# Editing a minibinder against a HicA family toxin

An arginine, ringed by binder side chains, stood out on the β-sheet of the target, a bacterial addiction module toxin of the HicA family. A 91-residue minibinder laid its own strands across this sheet and the neighbouring loop and helix.

Target sequence: MPSLPHLSGAEIIRALERMGFVRLRQRGSHVVLRRGATGCVVPDHREVKVGTLSGILKQAGVSAADFIAGLKN

Starting binder: DEKYRNIGLVSVRVFFGDEKREERIEAENLSDIAEGLARILEEKYGIKVEVKIGREEDIVYFEAEKGDEIMVIAFFDPEKKILQVFITELN

Predicted complex (target, then binder):
């Protein structure tokens, strides 16, 4: 399993948006994203722990490899 | 829409913090899903809320809030009959 980088919530959200996720709702610092019939919840914090990012990707149905590849555009 | 009628058995995947729980709802329609989700939230999590149905272009979703403490959002896949539920503590 490739190592996930340390990213901000904003960077995670932007990367997921490039993969086709769209914002549905936000409550405080928590942003709900969806893509079709799946989604995830991202805390819009300055630093998101790697374990939290891993959980977000599992929610979203996105592999770590695909996510990392998407970071480069 | 016919894909939201005579639904049948829905597999419910509940994400709350690090925990994942699997539940089931027998439903004929979207209202039955909302009622079933409300029942799961109360019985399994002690969260007594009304679940509302939302629609956004190509997807149906379910949402509920307990004050400023808890947000619940759920996405339904009518093809796979899977409901993904995210329970988030807001503070």
């Amino acid at each position: 399993m490739p190592s996930l980088p340390h990213l901000s919530g904003a960077e995670i959200i932007r990367a997921l948006e490039r993969m086709g996720f769209v914002r549905l709702r936000q409550r405080g610092s928590h942003v709900v994203l969806r893509r079709g019939a799946t989604g995830c919840v991202v805390p819009d914090h300055r630093e998101v722990k790697v374990g939290t990012l891993s959980g977000i990707l599992k929610q979203a149905g996105v592999s770590a490899a695909d996510f990392i590849a998407g970071l480069k555009n | 829409d016919e894909k939201y009628r005579n639904i049948g058995l829905v597999s419910v995947r509940v994400f709350f913090g690090d925990e994942k729980r699997e539940e089931r709802i027998e439903a004929e329609n979207l209202s039955d899903i909302a009622e079933g989700l409300a029942r799961i939230l109360e019985e399994k999590y002690g969260i007594k809320v009304e679940v509302k149905i939302g629609r956004e272009e190509d997807i149906v979703y379910f949402e509920a809030e307990k004050g400023d403490e808890i947000m619940v959002i759920a996405f339904f896949d009518p093809e796979k009959k899977i409901l993904q539920v995210f329970i988030t503590e807001l503070n």

Every structure and outcome here was computed, and no affinity was measured.

## Trial 1: Gln84Ser

Gln84Ser was predicted to be harmless. The glutamine, on binder strand 6, had hydrogen-bonded to target Thr38, whereas serine only grazed target Ala37. That bond appeared dispensable, but with nothing gained, the starting design stayed.

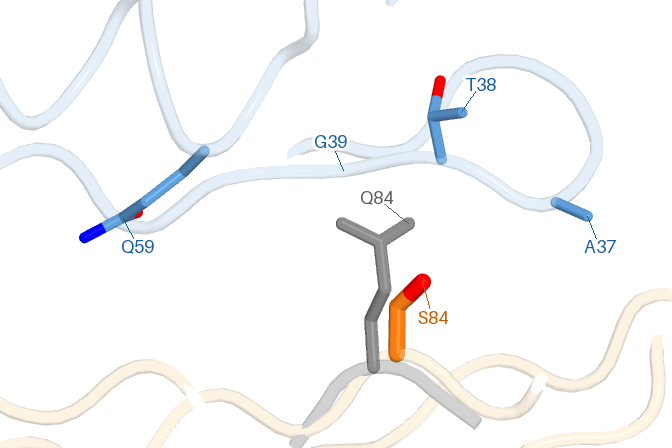
Gln84Ser, with the old side chain in gray, the new in orange, and target Ala37, Thr38, Gly39 and Gln59 in blue. Only one of the repeated predictions is pictured each time, with dashes for its possible hydrogen bonds; the text goes by what most predictions agree on, which may be fewer bonds.

## Trial 2: Leu90Ala

Leu90Ala weakened the modelled interaction and was dropped. Leucine, in the binder's C-terminal tail, had rested against target Arg27; alanine lost that contact and merely brushed target His30 and His45. A methyl group was probably too short to cover the arginine's aliphatic stem.

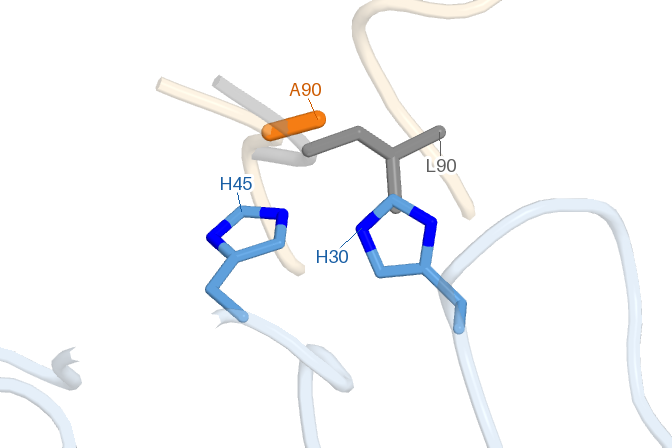
Leu90Ala near target His30 and His45, with the old binder superposed on the new pose.

## Trial 3: Glu56Lys

Glu56Lys left the design about as likely to bind, by the model, and was not kept. Both side chains lay against target Leu24 from binder strand 3, and lysine added a hydrogen bond to its backbone. The sign of the charge seemed to matter little here.

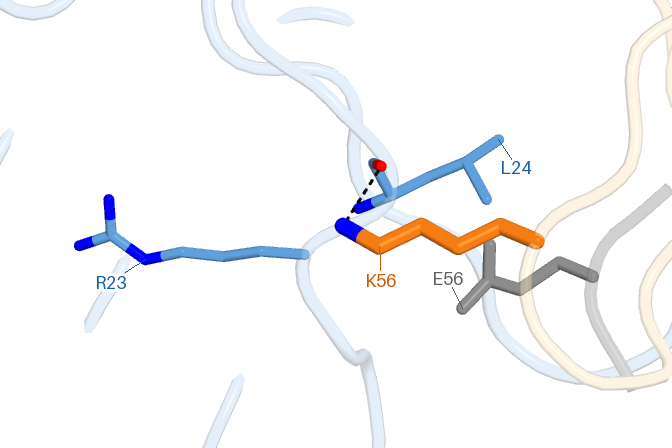
Glu56Lys beside target Arg23 and Leu24, with the old binder overlaid on the new pose.

## Trial 4: Gly67Asp and Ile73Val

Together, Gly67Asp and Ile73Val made no appreciable difference to the modelled interaction. The binder loop lost the backbone hydrogen bond from Gly67 to target Arg27, and the shorter valine on strand 5 kept target Val32 but no longer reached Leu24. Binder Phe15 meanwhile met target Gln59, perhaps offsetting those losses. Neither edit was retained.

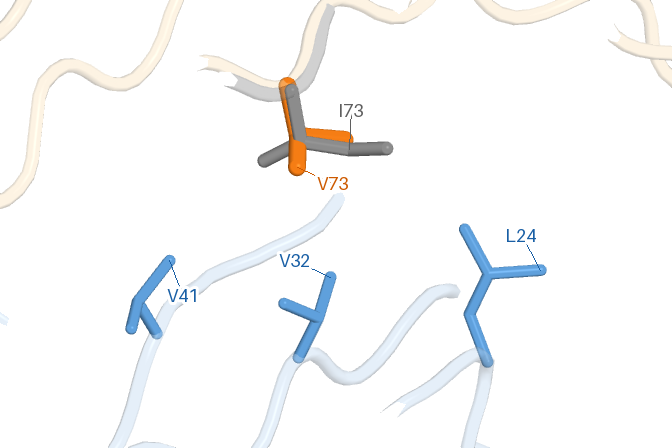
Ile73Val with target Leu24, Val32 and Val41.

## Trial 5: Glu63Gln and Asp77Glu

The pair Glu63Gln and Asp77Glu was predicted to be harmless and was set aside. On binder strand 4, the salt bridge from Glu63 to target Arg25 became a hydrogen bond, suggesting that a neutral polar partner could serve. Glu77 touched target Ala37 as the aspartate had. Elsewhere, binder Gln84 shifted its hydrogen bond from target Thr38 to the Ala37 backbone, and binder Phe15 reached target Gln59.

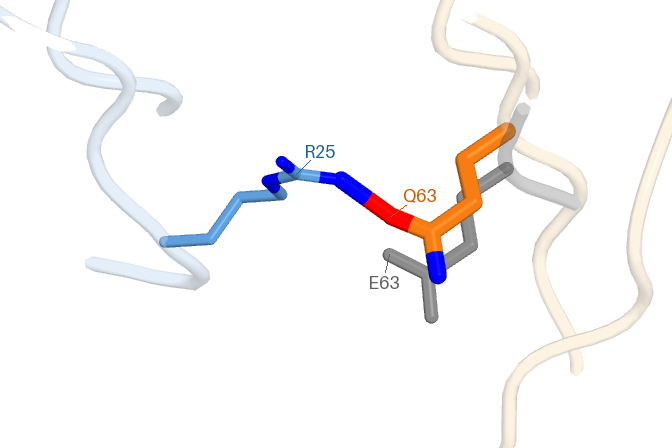
Glu63Gln facing target Arg25.

## Trial 6: Phe75Leu

Phe75Leu made the design far more likely to bind, by the model, and gave the best design so far. The ring on binder strand 5 had spread across target Leu24, Val32, Arg34, Thr38 and Gly39, whereas leucine settled against Ala37 and Thr38.

Around it, binder Ile73 gained target Arg25, binder Phe15 gained target Gln59, and binder Gln84 traded its bond with target Thr38 for one to the Gly39 backbone. My inference is that the ring was too bulky, and that a smaller hydrophobic side chain let the two sheets seat better. Touching many residues need not mean fitting them well.

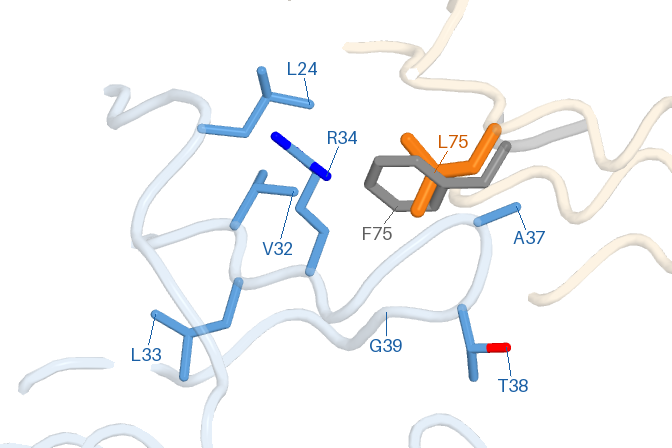
Phe75Leu among target Leu24, Val32, Arg34, Ala37, Thr38 and Gly39.

## Trial 7: Gln84Ser and Asn91Gln

Added to the Leu75 design, Gln84Ser and Asn91Gln left the modelled interaction about as strong. Serine gave up hydrogen bonding to the target backbone at Gly39 and Gln59, while the binder's last residue found no lasting partner in either form. Nearby packing shifted, with binder Thr88 gaining target Val41 and binder Phe86 losing target Cys40. The edits were not carried forward.

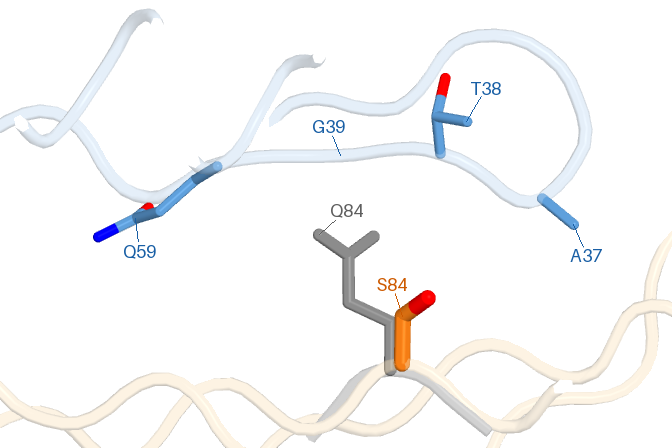
Gln84Ser opposite target Ala37, Thr38, Gly39 and Gln59.

## Trial 8: Glu89Tyr

Glu89Tyr was neutral in the prediction and was not adopted. On binder strand 6, glutamate and tyrosine alike only skimmed target His30, which probably explains why so large a chemical change mattered so little.

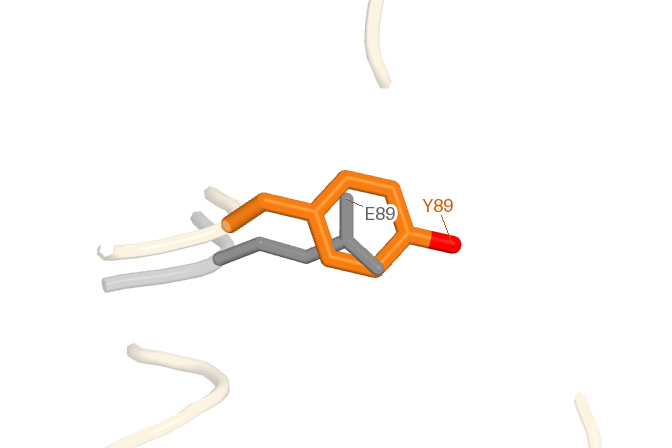
Glu89Tyr, with no target residue near enough to draw.

## Trial 9: Phe15His

With Phe15His, the design was no more or less likely to bind, by the model. Either ring leaned from binder strand 1 onto Gln59 in the target helix, so this contact seemed to tolerate added polarity. Phenylalanine stayed.

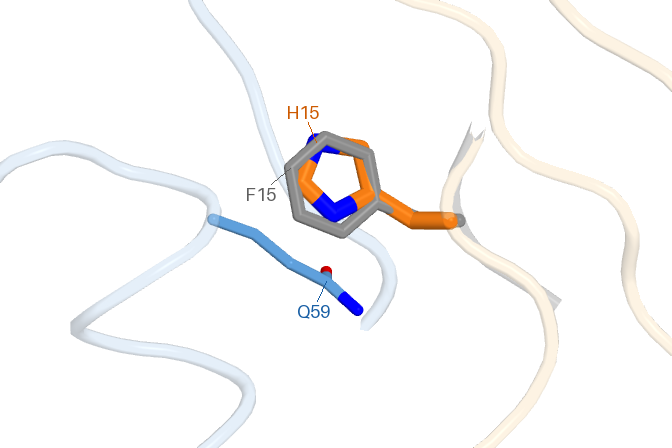
Phe15His against target Gln59.

## Trial 10: Ile59Leu and Glu89Arg

Combining Ile59Leu with Glu89Arg was predicted to be harmless. Isoleucine on binder strand 4 had touched target Arg34 and Gly36, while leucine reached Leu24, Arg34 and Ala37. Binder Glu56 gained a backbone hydrogen bond with target Arg34, and binder Arg89 hardly met target His30. The rearrangement brought no evident benefit, and the best design so far was unchanged.

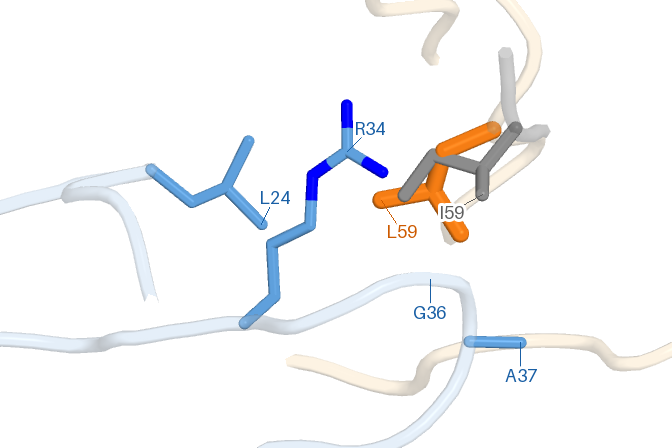
Ile59Leu with target Leu24, Arg34, Gly36 and Ala37.

## Trial 11: Phe76Tyr

The modelled interaction held steady with Phe76Tyr, which was not kept. This residue on binder strand 5 had only a glancing contact with target Ala37, and the added hydroxyl found nothing further on the target.

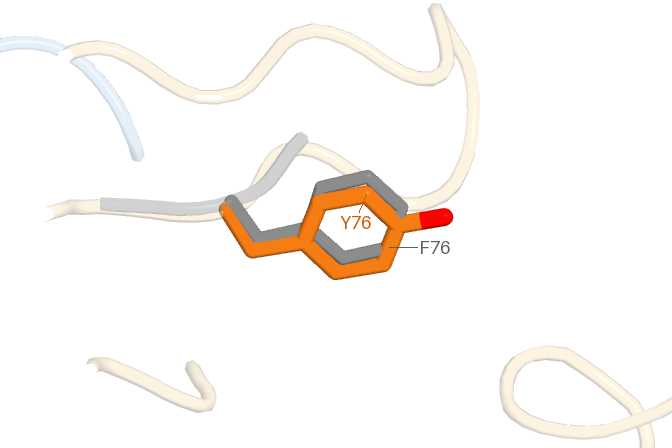
Phe76Tyr, with no target residue within drawing distance.

## Trial 12: Leu90Tyr

Leu90Tyr was predicted to be harmless, and leucine remained. Tyrosine preserved the packing against target Arg27, and binder Met71 picked up target Arg25. Read alongside the alanine in trial 2, this suggested that the position needed enough bulk to reach the arginine, whether aliphatic or aromatic.

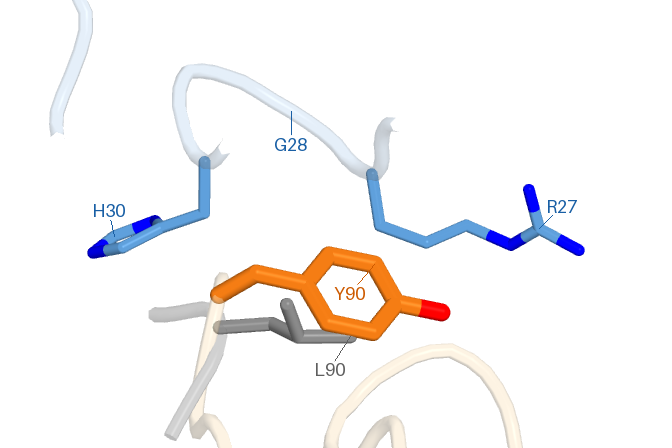
Leu90Tyr beside target Arg27, Gly28 and His30.

## Trial 13: Ile59Tyr

Ile59Tyr made the design less likely to bind, by the model, and was discarded. Tyrosine lay on target Leu24 and Arg34, where isoleucine had met Arg34 and Gly36. Binder Asp58 lost its salt bridge to target Arg34, and binder Glu56 came away from target Leu24. Since leucine had been tolerated here, the larger ring may have crowded its neighbours out.

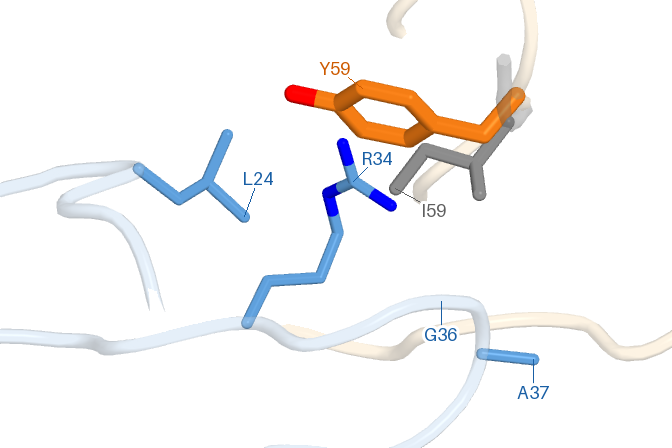
Ile59Tyr among target Leu24, Arg34, Gly36 and Ala37.

## Trial 14: Leu75Glu

Leu75Glu was predicted to be very harmful and was rejected. Leucine had fitted against target Ala37 and Thr38, but the glutamate variant could not be placed reliably, so its contacts are unknown. The cost of burying a charge in a spot suited to a hydrophobic side chain is a plausible cause.

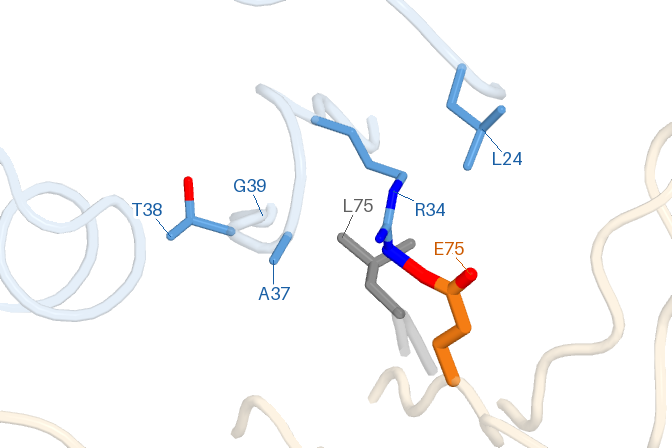
Leu75Glu with target Leu24, Arg34, Ala37, Thr38 and Gly39.

## Trial 15: Glu56Lys and Gln84Asn

Glu56Lys with Gln84Asn neither strengthened nor weakened the modelled interaction appreciably, and neither was kept. Lysine again bonded to the backbone of target Leu24, while the shorter asparagine bonded to the target backbone at Ala37 instead of Gly39 and Gln59. Gains elsewhere, including a salt bridge from binder Glu57 to target Arg34, may have balanced packing lost at target Thr38 and Val41.

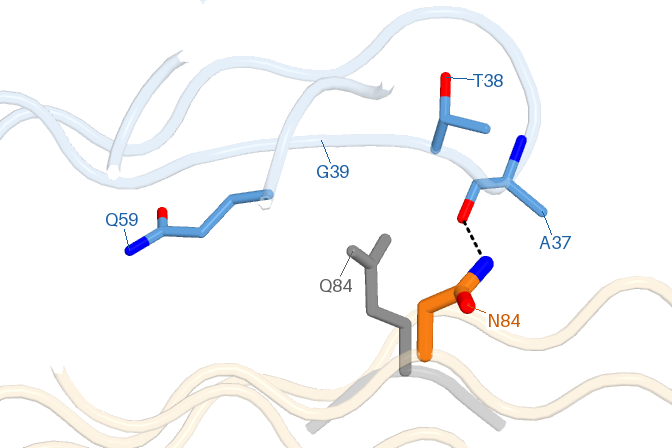
Gln84Asn near target Ala37, Thr38, Gly39 and Gln59.

## Trial 16: Phe15Ile and Glu65His

With Phe15Ile and Glu65His, the modelled interaction became much weaker, and both were dropped. Isoleucine still touched target Gln59. On binder strand 4, histidine replaced the salt bridge to target Arg27 with a hydrogen bond and packing. Binder Ile73 also lost target Arg25, and binder Gln84 its bond to target Gly39. The missing charge was the likelier cause, though this trial could not separate the edits.

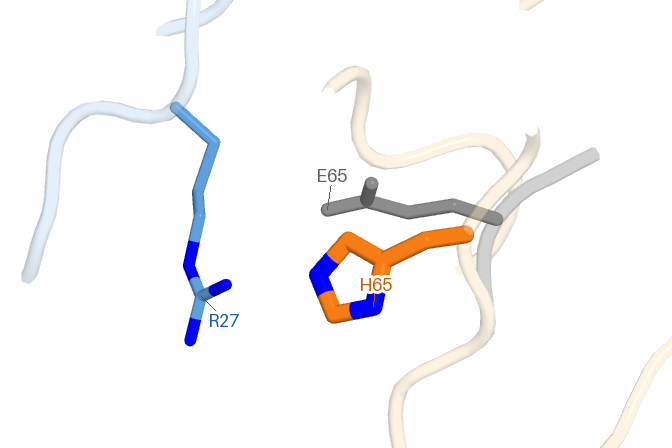
Glu65His at target Arg27, with the old binder superposed on the new pose.

## Trial 17: Glu65Tyr

Glu65Tyr alone left the design far less likely to bind, by the model, so glutamate stayed. Tyrosine lay against target Arg27 but could not replace the salt bridge. The bridge from binder Asp58 to target Arg34 also disappeared, as did packing between binder Met71 and target Val32. Both replacements at position 65 still touched the arginine, which suggests that charge pairing was what counted.

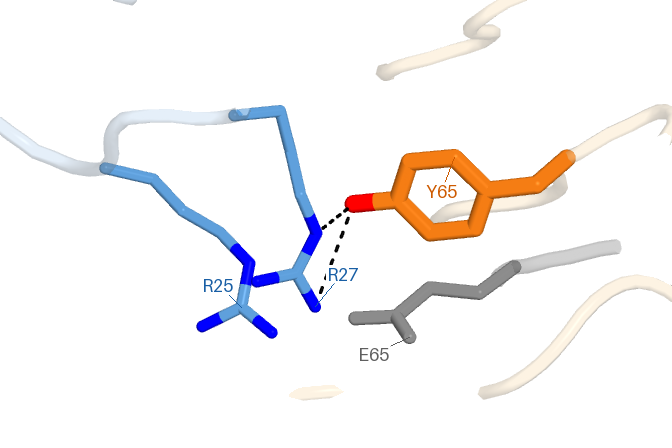
Glu65Tyr beside target Arg25 and Arg27.

## Trial 18: Ile59Leu and Phe86Ile

Ile59Leu and Phe86Ile were together predicted to be helpful, and both joined Leu75 in the best design so far. Leucine again exchanged target Gly36 for Leu24 and Ala37 while keeping Arg34. On binder strand 6, isoleucine retained the ring's contacts with target Cys40, Val41 and Gln59 but released Gly39, against which binder Gln84 now packed. Binder Met71 also gained target Val41.

Trimming another ring may have improved the fit. Ile59Leu had brought no gain in trial 10, but Phe86Ile was never tried alone, so the credit belongs to the pair.

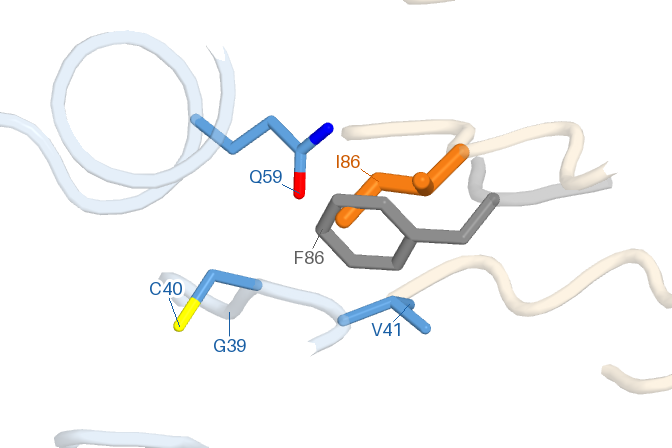
Phe86Ile with target Gly39, Cys40, Val41 and Gln59.

## Trial 19: Asp77Tyr and Gln84His

Asp77Tyr plus Gln84His weakened the modelled interaction, and the pair was not retained. Aspartate had simply touched target Ala37; tyrosine added packing on Gly36 and hydrogen bonding to the backbone at Gly36 and Thr38. Histidine kept the glutamine's bonds and also touched target Thr38. However, binder Leu59 lost target Arg34 and Ala37, and binder Tyr61 lost target Leu24. Extra bulk around the target loop may have pushed strand 4 away, though neither edit can be singled out.

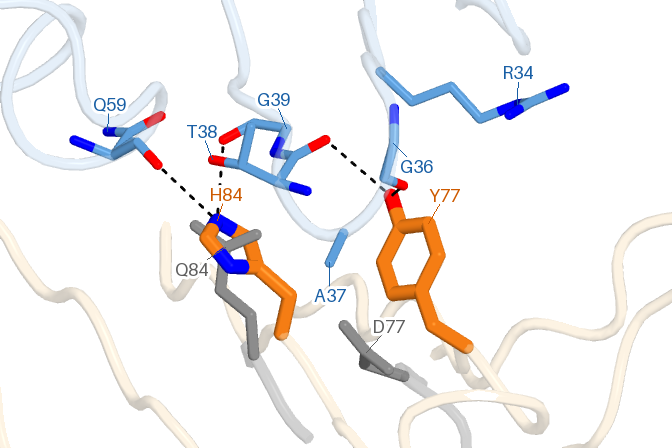
Gln84His and Asp77Tyr around target Arg34, Gly36, Ala37, Thr38, Gly39 and Gln59.

## The resulting design

The best design overall came from trial 18 and carried Ile59Leu, Phe75Leu and Phe86Ile. Its interface was confidently predicted, and by the model it was far more likely to bind than the start.

Final binder: DEKYRNIGLVSVRVFFGDEKREERIEAENLSDIAEGLARILEEKYGIKVEVKIGREEDLVYFEAEKGDEIMVIALFDPEKKILQVIITELN

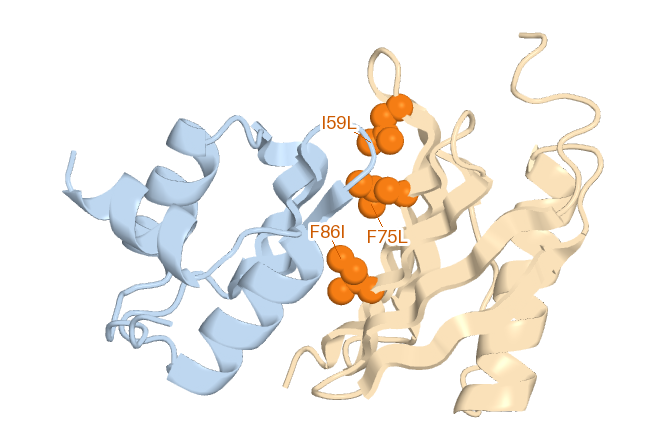
The whole final complex, with the target in pale blue, the binder in pale orange and side chains that differ from the start as orange spheres.

## What this target wants from a binder

The predictions favored an acidic partner for target Arg27 at binder position 65, with a sizeable side chain such as leucine or tyrosine at 90 to cover the same arginine. Binder Asp68, Asp58 and Glu63 formed further salt bridges to target Arg27, Arg34 and Arg25, respectively, although glutamine was tolerated at 63.

Across the target's sheet and loop, they favored medium-sized aliphatic side chains: leucine at binder position 75 above all, then leucine at 59 together with isoleucine at 86, alongside Met71 and Ile73. Binder positions 56, 76, 89 and 91 accepted the changes tried, and 84 accepted smaller polar residues.

The predictions argued against phenylalanine or glutamate at 75, tyrosine at 59, alanine at 90, tyrosine at 77 combined with histidine at 84, and giving up the negative charge at 65.